# Tuning a nanobody against a bacterial ABM domain

An arginine on one of the target's helices is the landmark of this site: in the starting model, much of the nanobody's CDR3 loop gathers around it. The target is a bacterial ABM domain-containing protein. Nothing here comes from the bench, so every structure and binding outcome is a computed prediction.

Target sequence: MNIIVAGYLSIKAGKRDEFINASLEAVSQARKHPDCEDFSVSADPIDQNRVNIFEKWKSRASLDVFRAEGPDNGSFALIDAFHVAEYEIGTFCHKES

Starting nanobody: EVQLLESGGGLVQPGGSLRLSCAASGFTFSSSTMSWVRQAPGKGPEWVSGIDGGDGSTYYAASVKGRFTISRDNSKNTLYLQMNSLRAEDTAVYYCARYTSNNLSGSLGPRGQGTLVTVSS

Predicted complex (target, then binder):
Amino acid sequence: MNIIVAGYLSIKAGKRDEFINASLEAVSQARKHPDCEDFSVSADPIDQNRVNIFEKWKSRASLDVFRAEGPDNGSFALIDAFHVAEYEIGTFCHKES
Amino acid sequence: EVQLLESGGGLVQPGGSLRLSCAASGFTFSSSTMSWVRQAPGKGPEWVSGIDGGDGSTYYAASVKGRFTISRDNSKNTLYLQMNSLRAEDTAVYYCARYTSNNLSGSLGPRGQGTLVTVSS
Repeated sequence: MNIIVAGYLSIKAGKRDEFINASLEAVSQARKHPDCEDFSVSADPIDQNRVNIFEKWKSRASLDVFRAEGPDNGSFALIDAFHVAEYEIGTFCHKES
Repeated sequence: EVQLLESGGGLVQPGGSLRLSCAASGFTFSSSTMSWVRQAPGKGPEWVSGIDGGDGSTYYAASVKGRFTISRDNSKNTLYLQMNSLRAEDTAVYYCARYTSNNLSGSLGPRGQGTLVTVSS
């Protein structure tokens, strides 16, 4: 069961670059993980306090292990609010017109 | 091994109050950033509140700010969530979770069974 994690974070004013820099190790490690198909942490081009999140994982189990393995590098203090959801996606892909 | 055990859930009427507890073991609780996350029936996990492991600053989702209070007792390795002015939309299984920098969603990491809160008239 593939999992999509998508949405955005509200970051404290003036802290977005610091947050993105603090996330680089997580992005690098996720992208090396064989069950991670995509992992991105991106500055929003309009809202300077917004960071957009997209992740794609082959399984819930892989995602949970990756999340648990992380350190606490102090990045929580930079976040104002979480607006991120998880979606289970099926294998149905049918395009006919 | 990280272990988290939630308790304190139950059935309550709208406007009521509950206090949730989370007993933690297997890690250095006093320096860990901790969160409450909830999952309503048929929905994905939703971050509710967090408490910073460094300076103890508290954070809340907009939907609960002013109604819920997160706290911790480091001498008992226990995290708390005081929930006041409860509404039907607060109905969910509540989990405590340890924050890591790999978990950018604020959703669940290592977790227990959770504790069910039902708000119904």

Numbering is sequential along each chain rather than by an antibody scheme, and that arginine is target Arg67. Each round mutates the best binder so far, which I call the reference.

## CDR3 around target Arg67

Round 1 is Ser107→Glu, replacing a serine that hydrogen-bonds to target Arg67 and Glu86. Its predicted effect on binding: probably a wash. The glutamate bonds to Arg67 through its backbone and lies against Glu86, where the meeting of two negative charges may cancel any benefit.

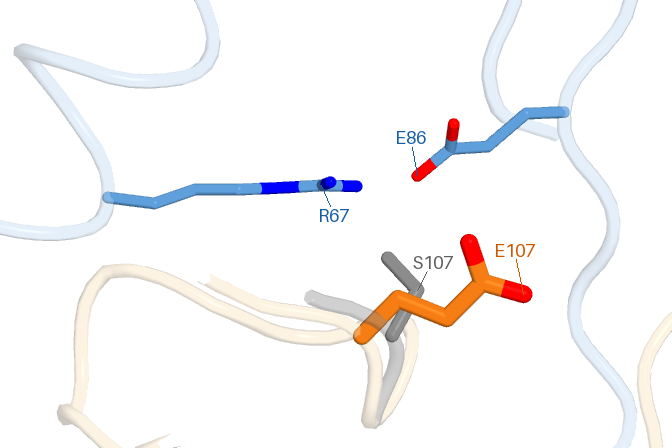
Ser107→Glu beside target Arg67 and Glu86, with the old side chain gray, the new one orange and target residues blue. Throughout, dashed lines are the polar contacts of just the one model drawn; the description keeps to bonds found in a majority of the models.

Round 2 is Asn102→Asp. The asparagine hydrogen-bonds to the backbone of target Phe66 and rests against Phe66, Arg67 and Gly70. If I had to sum up the prediction in a word, it'd be worse. The model settles on no reliable pose, so I can only infer that a carboxylate, unable to donate a hydrogen bond, is a poor substitute for the amide.

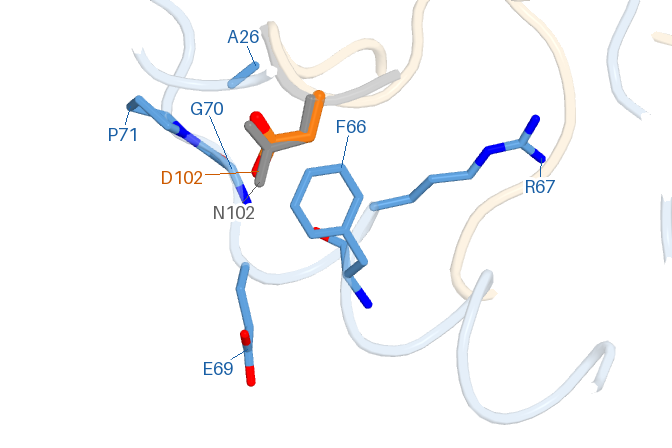
Asn102→Asp with target Ala26, Phe66, Arg67 and Gly70.

Round 3, Asn103→Trp, replaces a residue that both touches and hydrogen-bonds to target Arg67. With this mutation, predicted affinity holds steady. Tryptophan keeps the contact without the bond, while binder Ser107 settles against target Glu86. That bond seems dispensable, or the new packing makes up for it.

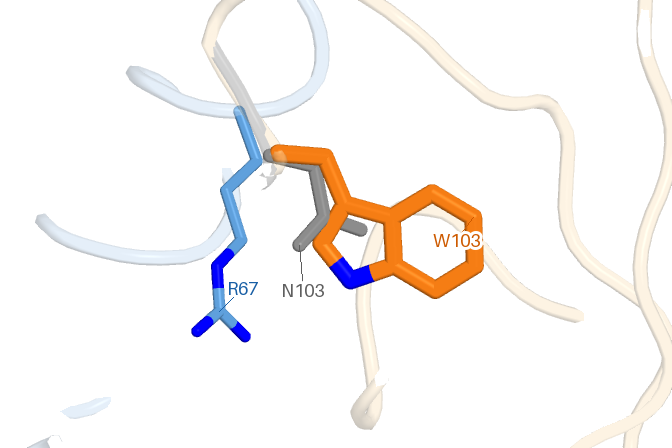
Asn103→Trp next to target Arg67.

Round 4 combines Asp52→Ser + Asn102→His + Ser105→Asp. Asp52, in CDR2, only grazes target Phe76 and Ala77. Asn102 holds the target's Phe66 backbone, and Ser105 hydrogen-bonds to target Arg67 while touching Val84. In the model, this variant engages the target about as strongly as the reference does.

Binder Ser52 has no lasting contact. His102 keeps the asparagine's contacts, reaches target Ala26 and hydrogen-bonds to Glu25. Asp105 forms a salt bridge with target Arg67 and touches Val5 and Val84, but sits near the negative Glu86. Gains and costs may offset each other, and the reference stays.

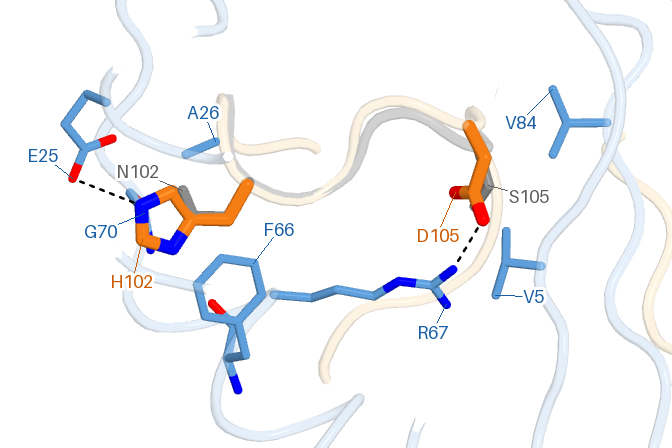
Asn102→His + Ser105→Asp among target Val5, Glu25, Phe66, Arg67 and Val84.

Round 5 tries Asn102→Leu, exchanging the amide that bonds to target Phe66 for a hydrocarbon of similar size. The computed verdict: probable impairment. Leucine touches target Ala26, Phe66 and Gly70, but loses the hydrogen bond and the Arg67 contact. Its modest packing apparently cannot cover those losses.

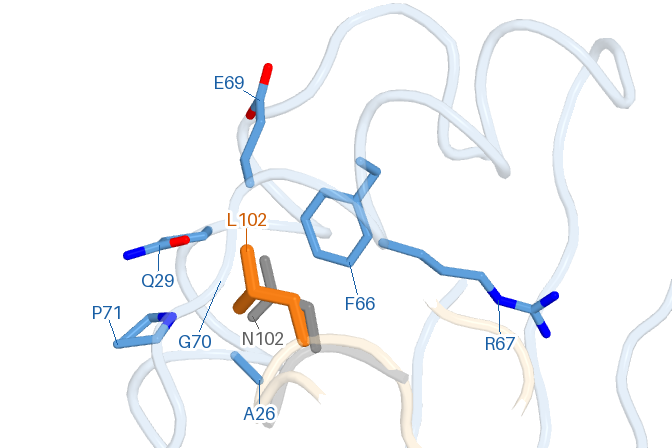
Asn102→Leu with target Ala26, Phe66, Arg67 and Gly70.

Round 6, Asn102→Gly, removes the side chain lying against target Phe66, Arg67 and Gly70. In a word, the prediction is worse. Glycine only brushes Phe66 and Arg67, which suggests that this position needs a side chain to hold onto the helix.

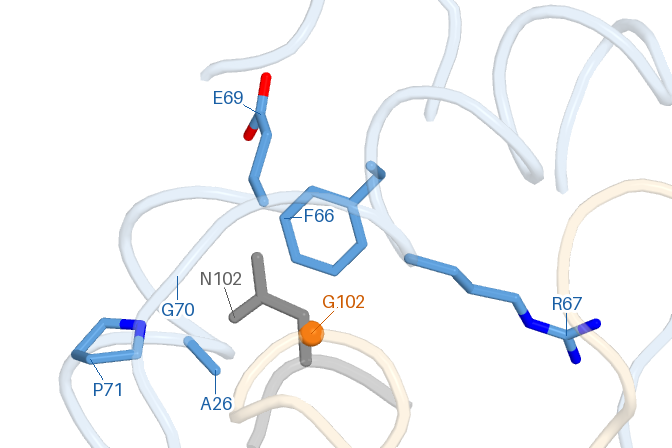
Asn102→Gly near target Phe66, Arg67 and Gly70.

## CDR1 and the middle of CDR3

Round 7 is Thr33→Phe + Thr100→Phe + Ser105→Tyr. Thr33, in CDR1, hydrogen-bonds to target Asp72 and touches Phe76. Thr100 bonds to the target's Arg67 backbone and touches Gly70, while Ser105 contacts target Arg67 and Val84. With these mutations, predicted affinity falls steeply. No dependable pose emerges. Three aromatic rings in place of small side chains could well crowd the interface, but I can't single one out.

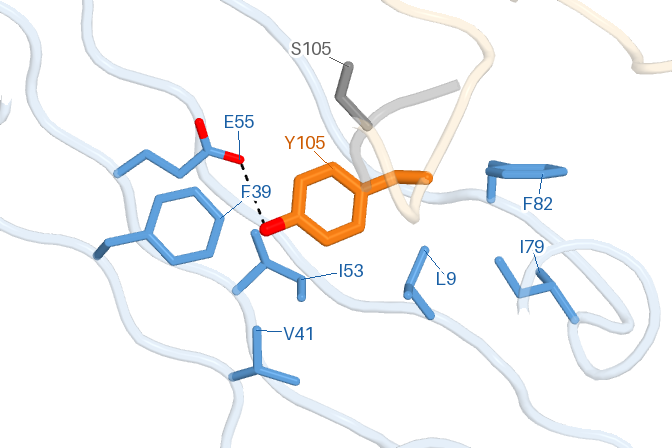
Ser105→Tyr with target Leu9, Phe39, Ile53, Glu55 and Phe82.

Round 8 makes Thr33→Arg alone, at the threonine that meets target Asp72 and Phe76. This variant is predicted to engage the target less strongly than the reference does. Although Asp72 offers an opposite charge, the model cannot place the binder with confidence. Arginine may simply be too long for the space.

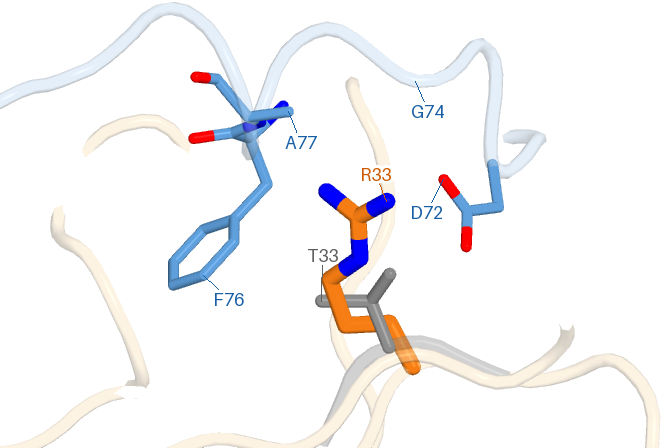
Thr33→Arg near target Asp72, Gly74, Phe76 and Ala77.

Round 9, Thr33→Val, keeps the threonine's branched shape but drops the hydroxyl available to target Asp72. The modelled effect: probably a wash. Valine still touches target Phe76, and binder Ser101 gains packing against target Pro71. Compact shape seems to matter more here than the lost hydrogen bond.

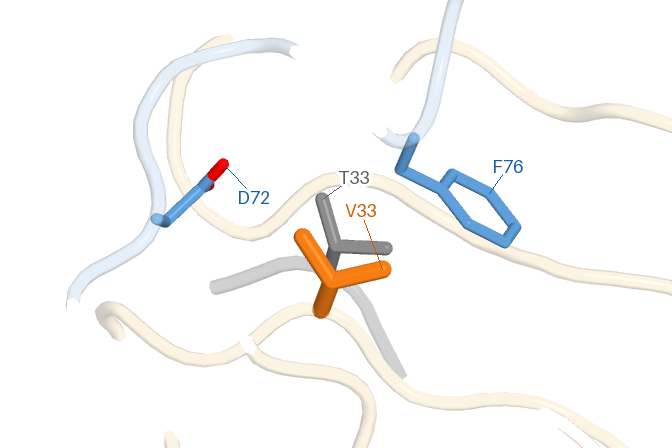
Thr33→Val beside target Asp72 and Phe76.

Round 10 is Thr33→Ile + Thr100→Gly + Leu104→Phe. The threonines bond to target Asp72 and the Arg67 backbone, respectively, and Leu104 nestles against target Phe39 and Ile53 on the strands. Summed up briefly, the prediction is far worse. There is no trustworthy pose to inspect. A looser loop at Gly100 or crowding by either larger side chain is plausible, but the causes can't be separated.

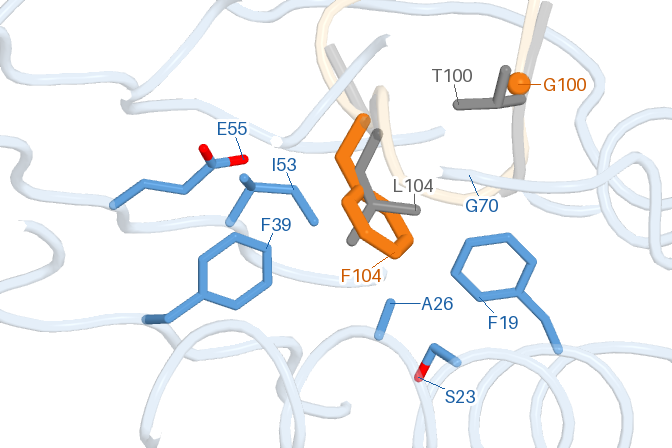
Leu104→Phe + Thr100→Gly with target Phe19, Phe39, Ile53 and Gly70.

Round 11 brings Asn102→Tyr + Ser107→Met + Leu108→Phe. Asn102 bonds to the target's Phe66 backbone, Ser107 bonds to target Arg67 and Glu86, and Leu108 hardly reaches target Asp64 and Arg67. With these mutations, predicted affinity rises, and all three enter the reference.

Tyr102 hydrogen-bonds to target Glu25 and spreads across Glu25, Ala26, Gln29, Phe66, Arg67 and Glu69 through Pro71. Met107 lies against target Glu86, and the Phe108 backbone bonds to target Arg67. A broad ring with a polar tip plausibly suits the space between these helices, though no variant isolates the tyrosine's contribution.

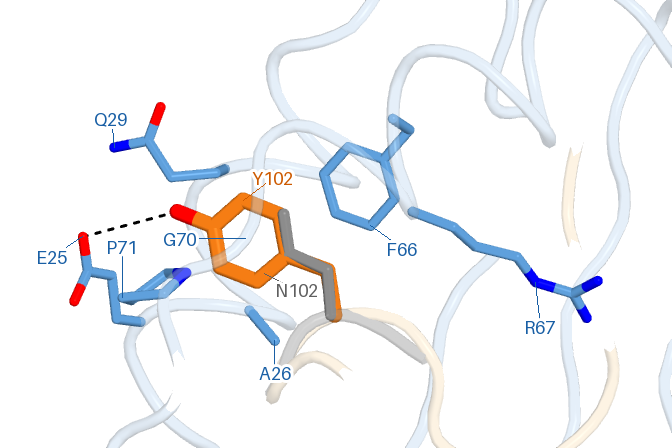
Asn102→Tyr among target Glu25, Ala26, Gln29, Phe66 and Pro71.

## CDR2 and the far end of CDR3

Round 12 is Tyr59→Arg in CDR2. The tyrosine hydrogen-bonds to target Lys12 and leans on Lys12 and Phe76. The variant is predicted to engage the target more strongly than the reference does, and takes its place.

Arg59 keeps contact with target Phe76, reaches Asp80 and hydrogen-bonds to the backbones of Ala77 and Ile79. Elsewhere, binder Trp47 picks up target Ala81, and binder Tyr102 lets go of target Arg67. Arginine's several donors suit backbone carbonyls, which probably outweighs having the positive Lys12 nearby.

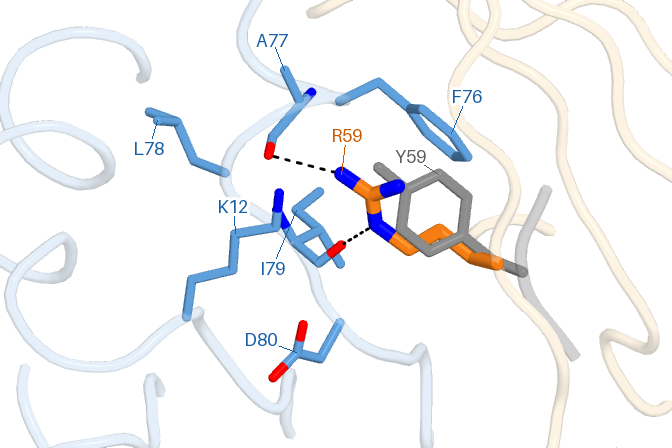
Tyr59→Arg with target Lys12, Phe76, Ala77, Ile79 and Asp80.

Round 13, Pro110→Val, changes a CDR3 proline resting on target Ala68. The computed verdict: probable improvement, so valine is carried forward. It scarcely reaches Ala68, binder Tyr102 loses contact with target Glu69, and binder Asn103 loses its hydrogen bond to target Arg67. The contacts don't explain the gain, though removing proline's backbone constraint might help the loop.

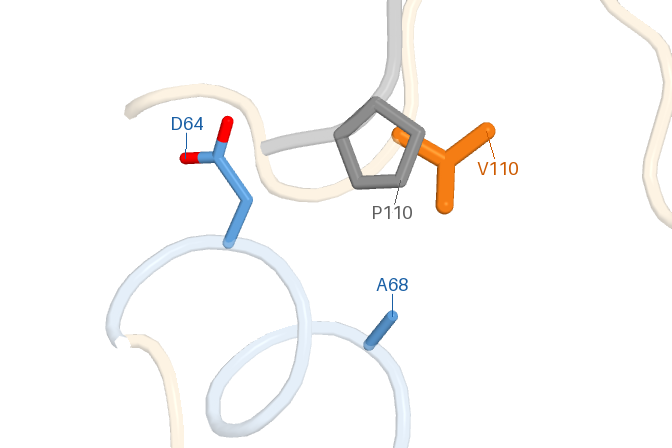
Pro110→Val near target Asp64 and Ala68.

Round 14 tests Ser105→Asp by itself, replacing the serine that bonds to target Arg67 and touches Val84. My one word for the prediction would be worse. Aspartate makes a salt bridge with Arg67 and contacts target Val5, Val84 and Glu86. Binder Trp47 and Tyr99 lose their contacts with target Ala81 and Phe82, respectively. Repulsion from Glu86, along with a charge pressed against two valines, may cost more than the bridge returns.

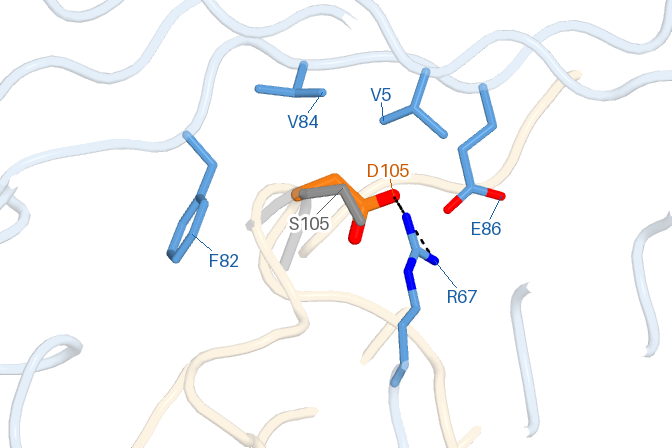
Ser105→Asp among target Val5, Arg67, Val84 and Glu86.

Round 15 is the reversion Arg59→Tyr, at the residue bonded to the target's Ala77 and Ile79 backbones. With this mutation, predicted affinity falls sharply. Tyrosine recovers its bond to target Lys12, as binder Asn103 does to target Arg67, but the backbone bonds and the target Asp80 contact disappear. That supports the idea that these contacts are what arginine contributes.

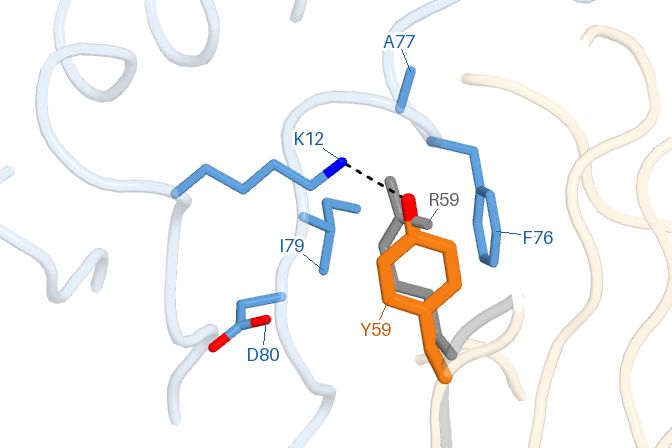
Arg59→Tyr with target Lys12, Phe76, Ala77, Ile79 and Asp80.

Round 16, Gly109→Tyr, puts a ring on a CDR3 residue that only skims target Asp64 and Arg67. In the model, this variant engages the target less strongly than the reference does. Tyrosine contacts target Asp64, Arg67 and Ala68, but two hydrogen bonds vanish: binder Arg98 to the Ala68 backbone, and the binder's Phe108 backbone to Arg67. The added bulk probably displaces the loop.

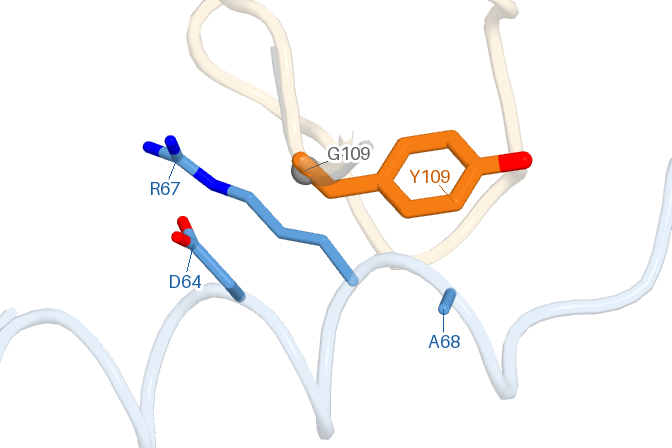
Gly109→Tyr beside target Asp64, Arg67 and Ala68.

Round 17, Gly109→Ala, adds just a methyl group to the same glycine near target Asp64 and Arg67. The predicted effect: probable impairment. Alanine touches target Arg67 and Ala68, and the binder's Phe108 backbone bond is lost again. Since small and large replacements both suffer, I suspect the loop needs glycine's backbone freedom or its lack of a side chain.

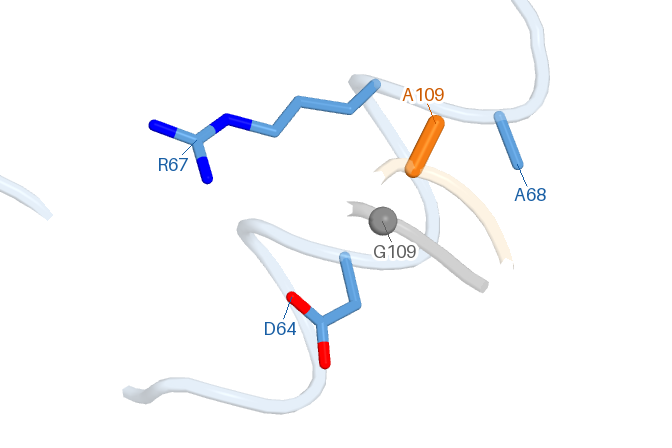
Gly109→Ala beside target Asp64, Arg67 and Ala68.

Round 18 is Ser105→Ile, replacing the serine between target Arg67 and Val84 with a branched hydrophobic residue. The short version of the prediction is much worse. Isoleucine touches target Val5, Arg67, Val84 and Glu86, but the hydrogen bond to Arg67 is gone. Taken with aspartate, this suggests a spot suited to something small, polar and uncharged.

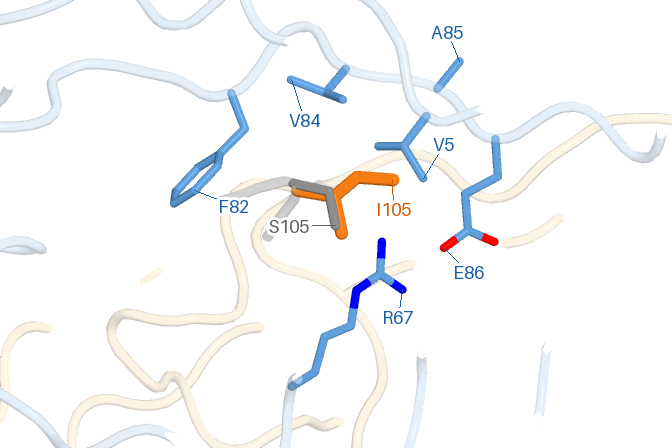
Ser105→Ile among target Val5, Arg67, Val84 and Glu86.

## The interface as a whole

The best design carries Tyr59→Arg + Asn102→Tyr + Ser107→Met + Leu108→Phe + Pro110→Val. It is predicted to be far better than the start, with moderate confidence in the modelled interface.

Final nanobody: EVQLLESGGGLVQPGGSLRLSCAASGFTFSSSTMSWVRQAPGKGPEWVSGIDGGDGSTRYAASVKGRFTISRDNSKNTLYLQMNSLRAEDTAVYYCARYTSYNLSGMFGVRGQGTLVTVSS

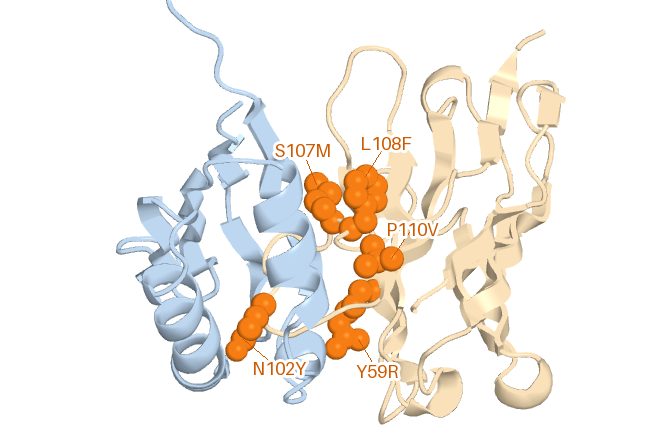
The final complex, with the target pale blue, the binder pale orange and side chains that differ from the start as orange spheres.

So what does this target want? At binder position 59, the predictions favor an arginine that can bond to the target's Ala77 and Ile79 backbones, a preference tested in both directions. They favor valine over proline at 110, and binder Tyr102, Met107 and Phe108 as a set. The tyrosine packs broadly between helices, although its bond to target Glu25 is absent from the final model.

The favored design also holds target Arg67 through binder Thr100, Asn103, Ser105 and the Phe108 backbone. Binder Leu104 covers target Phe39 and Ile53, while binder Trp47 and Tyr99 together cover target Phe76 and Phe82, though none of those three binder residues is tested alone.

Elsewhere on the binder, the predictions favor restraint: compact threonine or valine at 33, serine at 105 and glycine at 109. They argue against arginine at 33, against aspartate, leucine or glycine at 102, and against aspartate or extra bulk at 105. Around target Arg67, added contacts alone are no reason to expect tighter binding, especially when they displace a hydrogen bond or bring like charges together.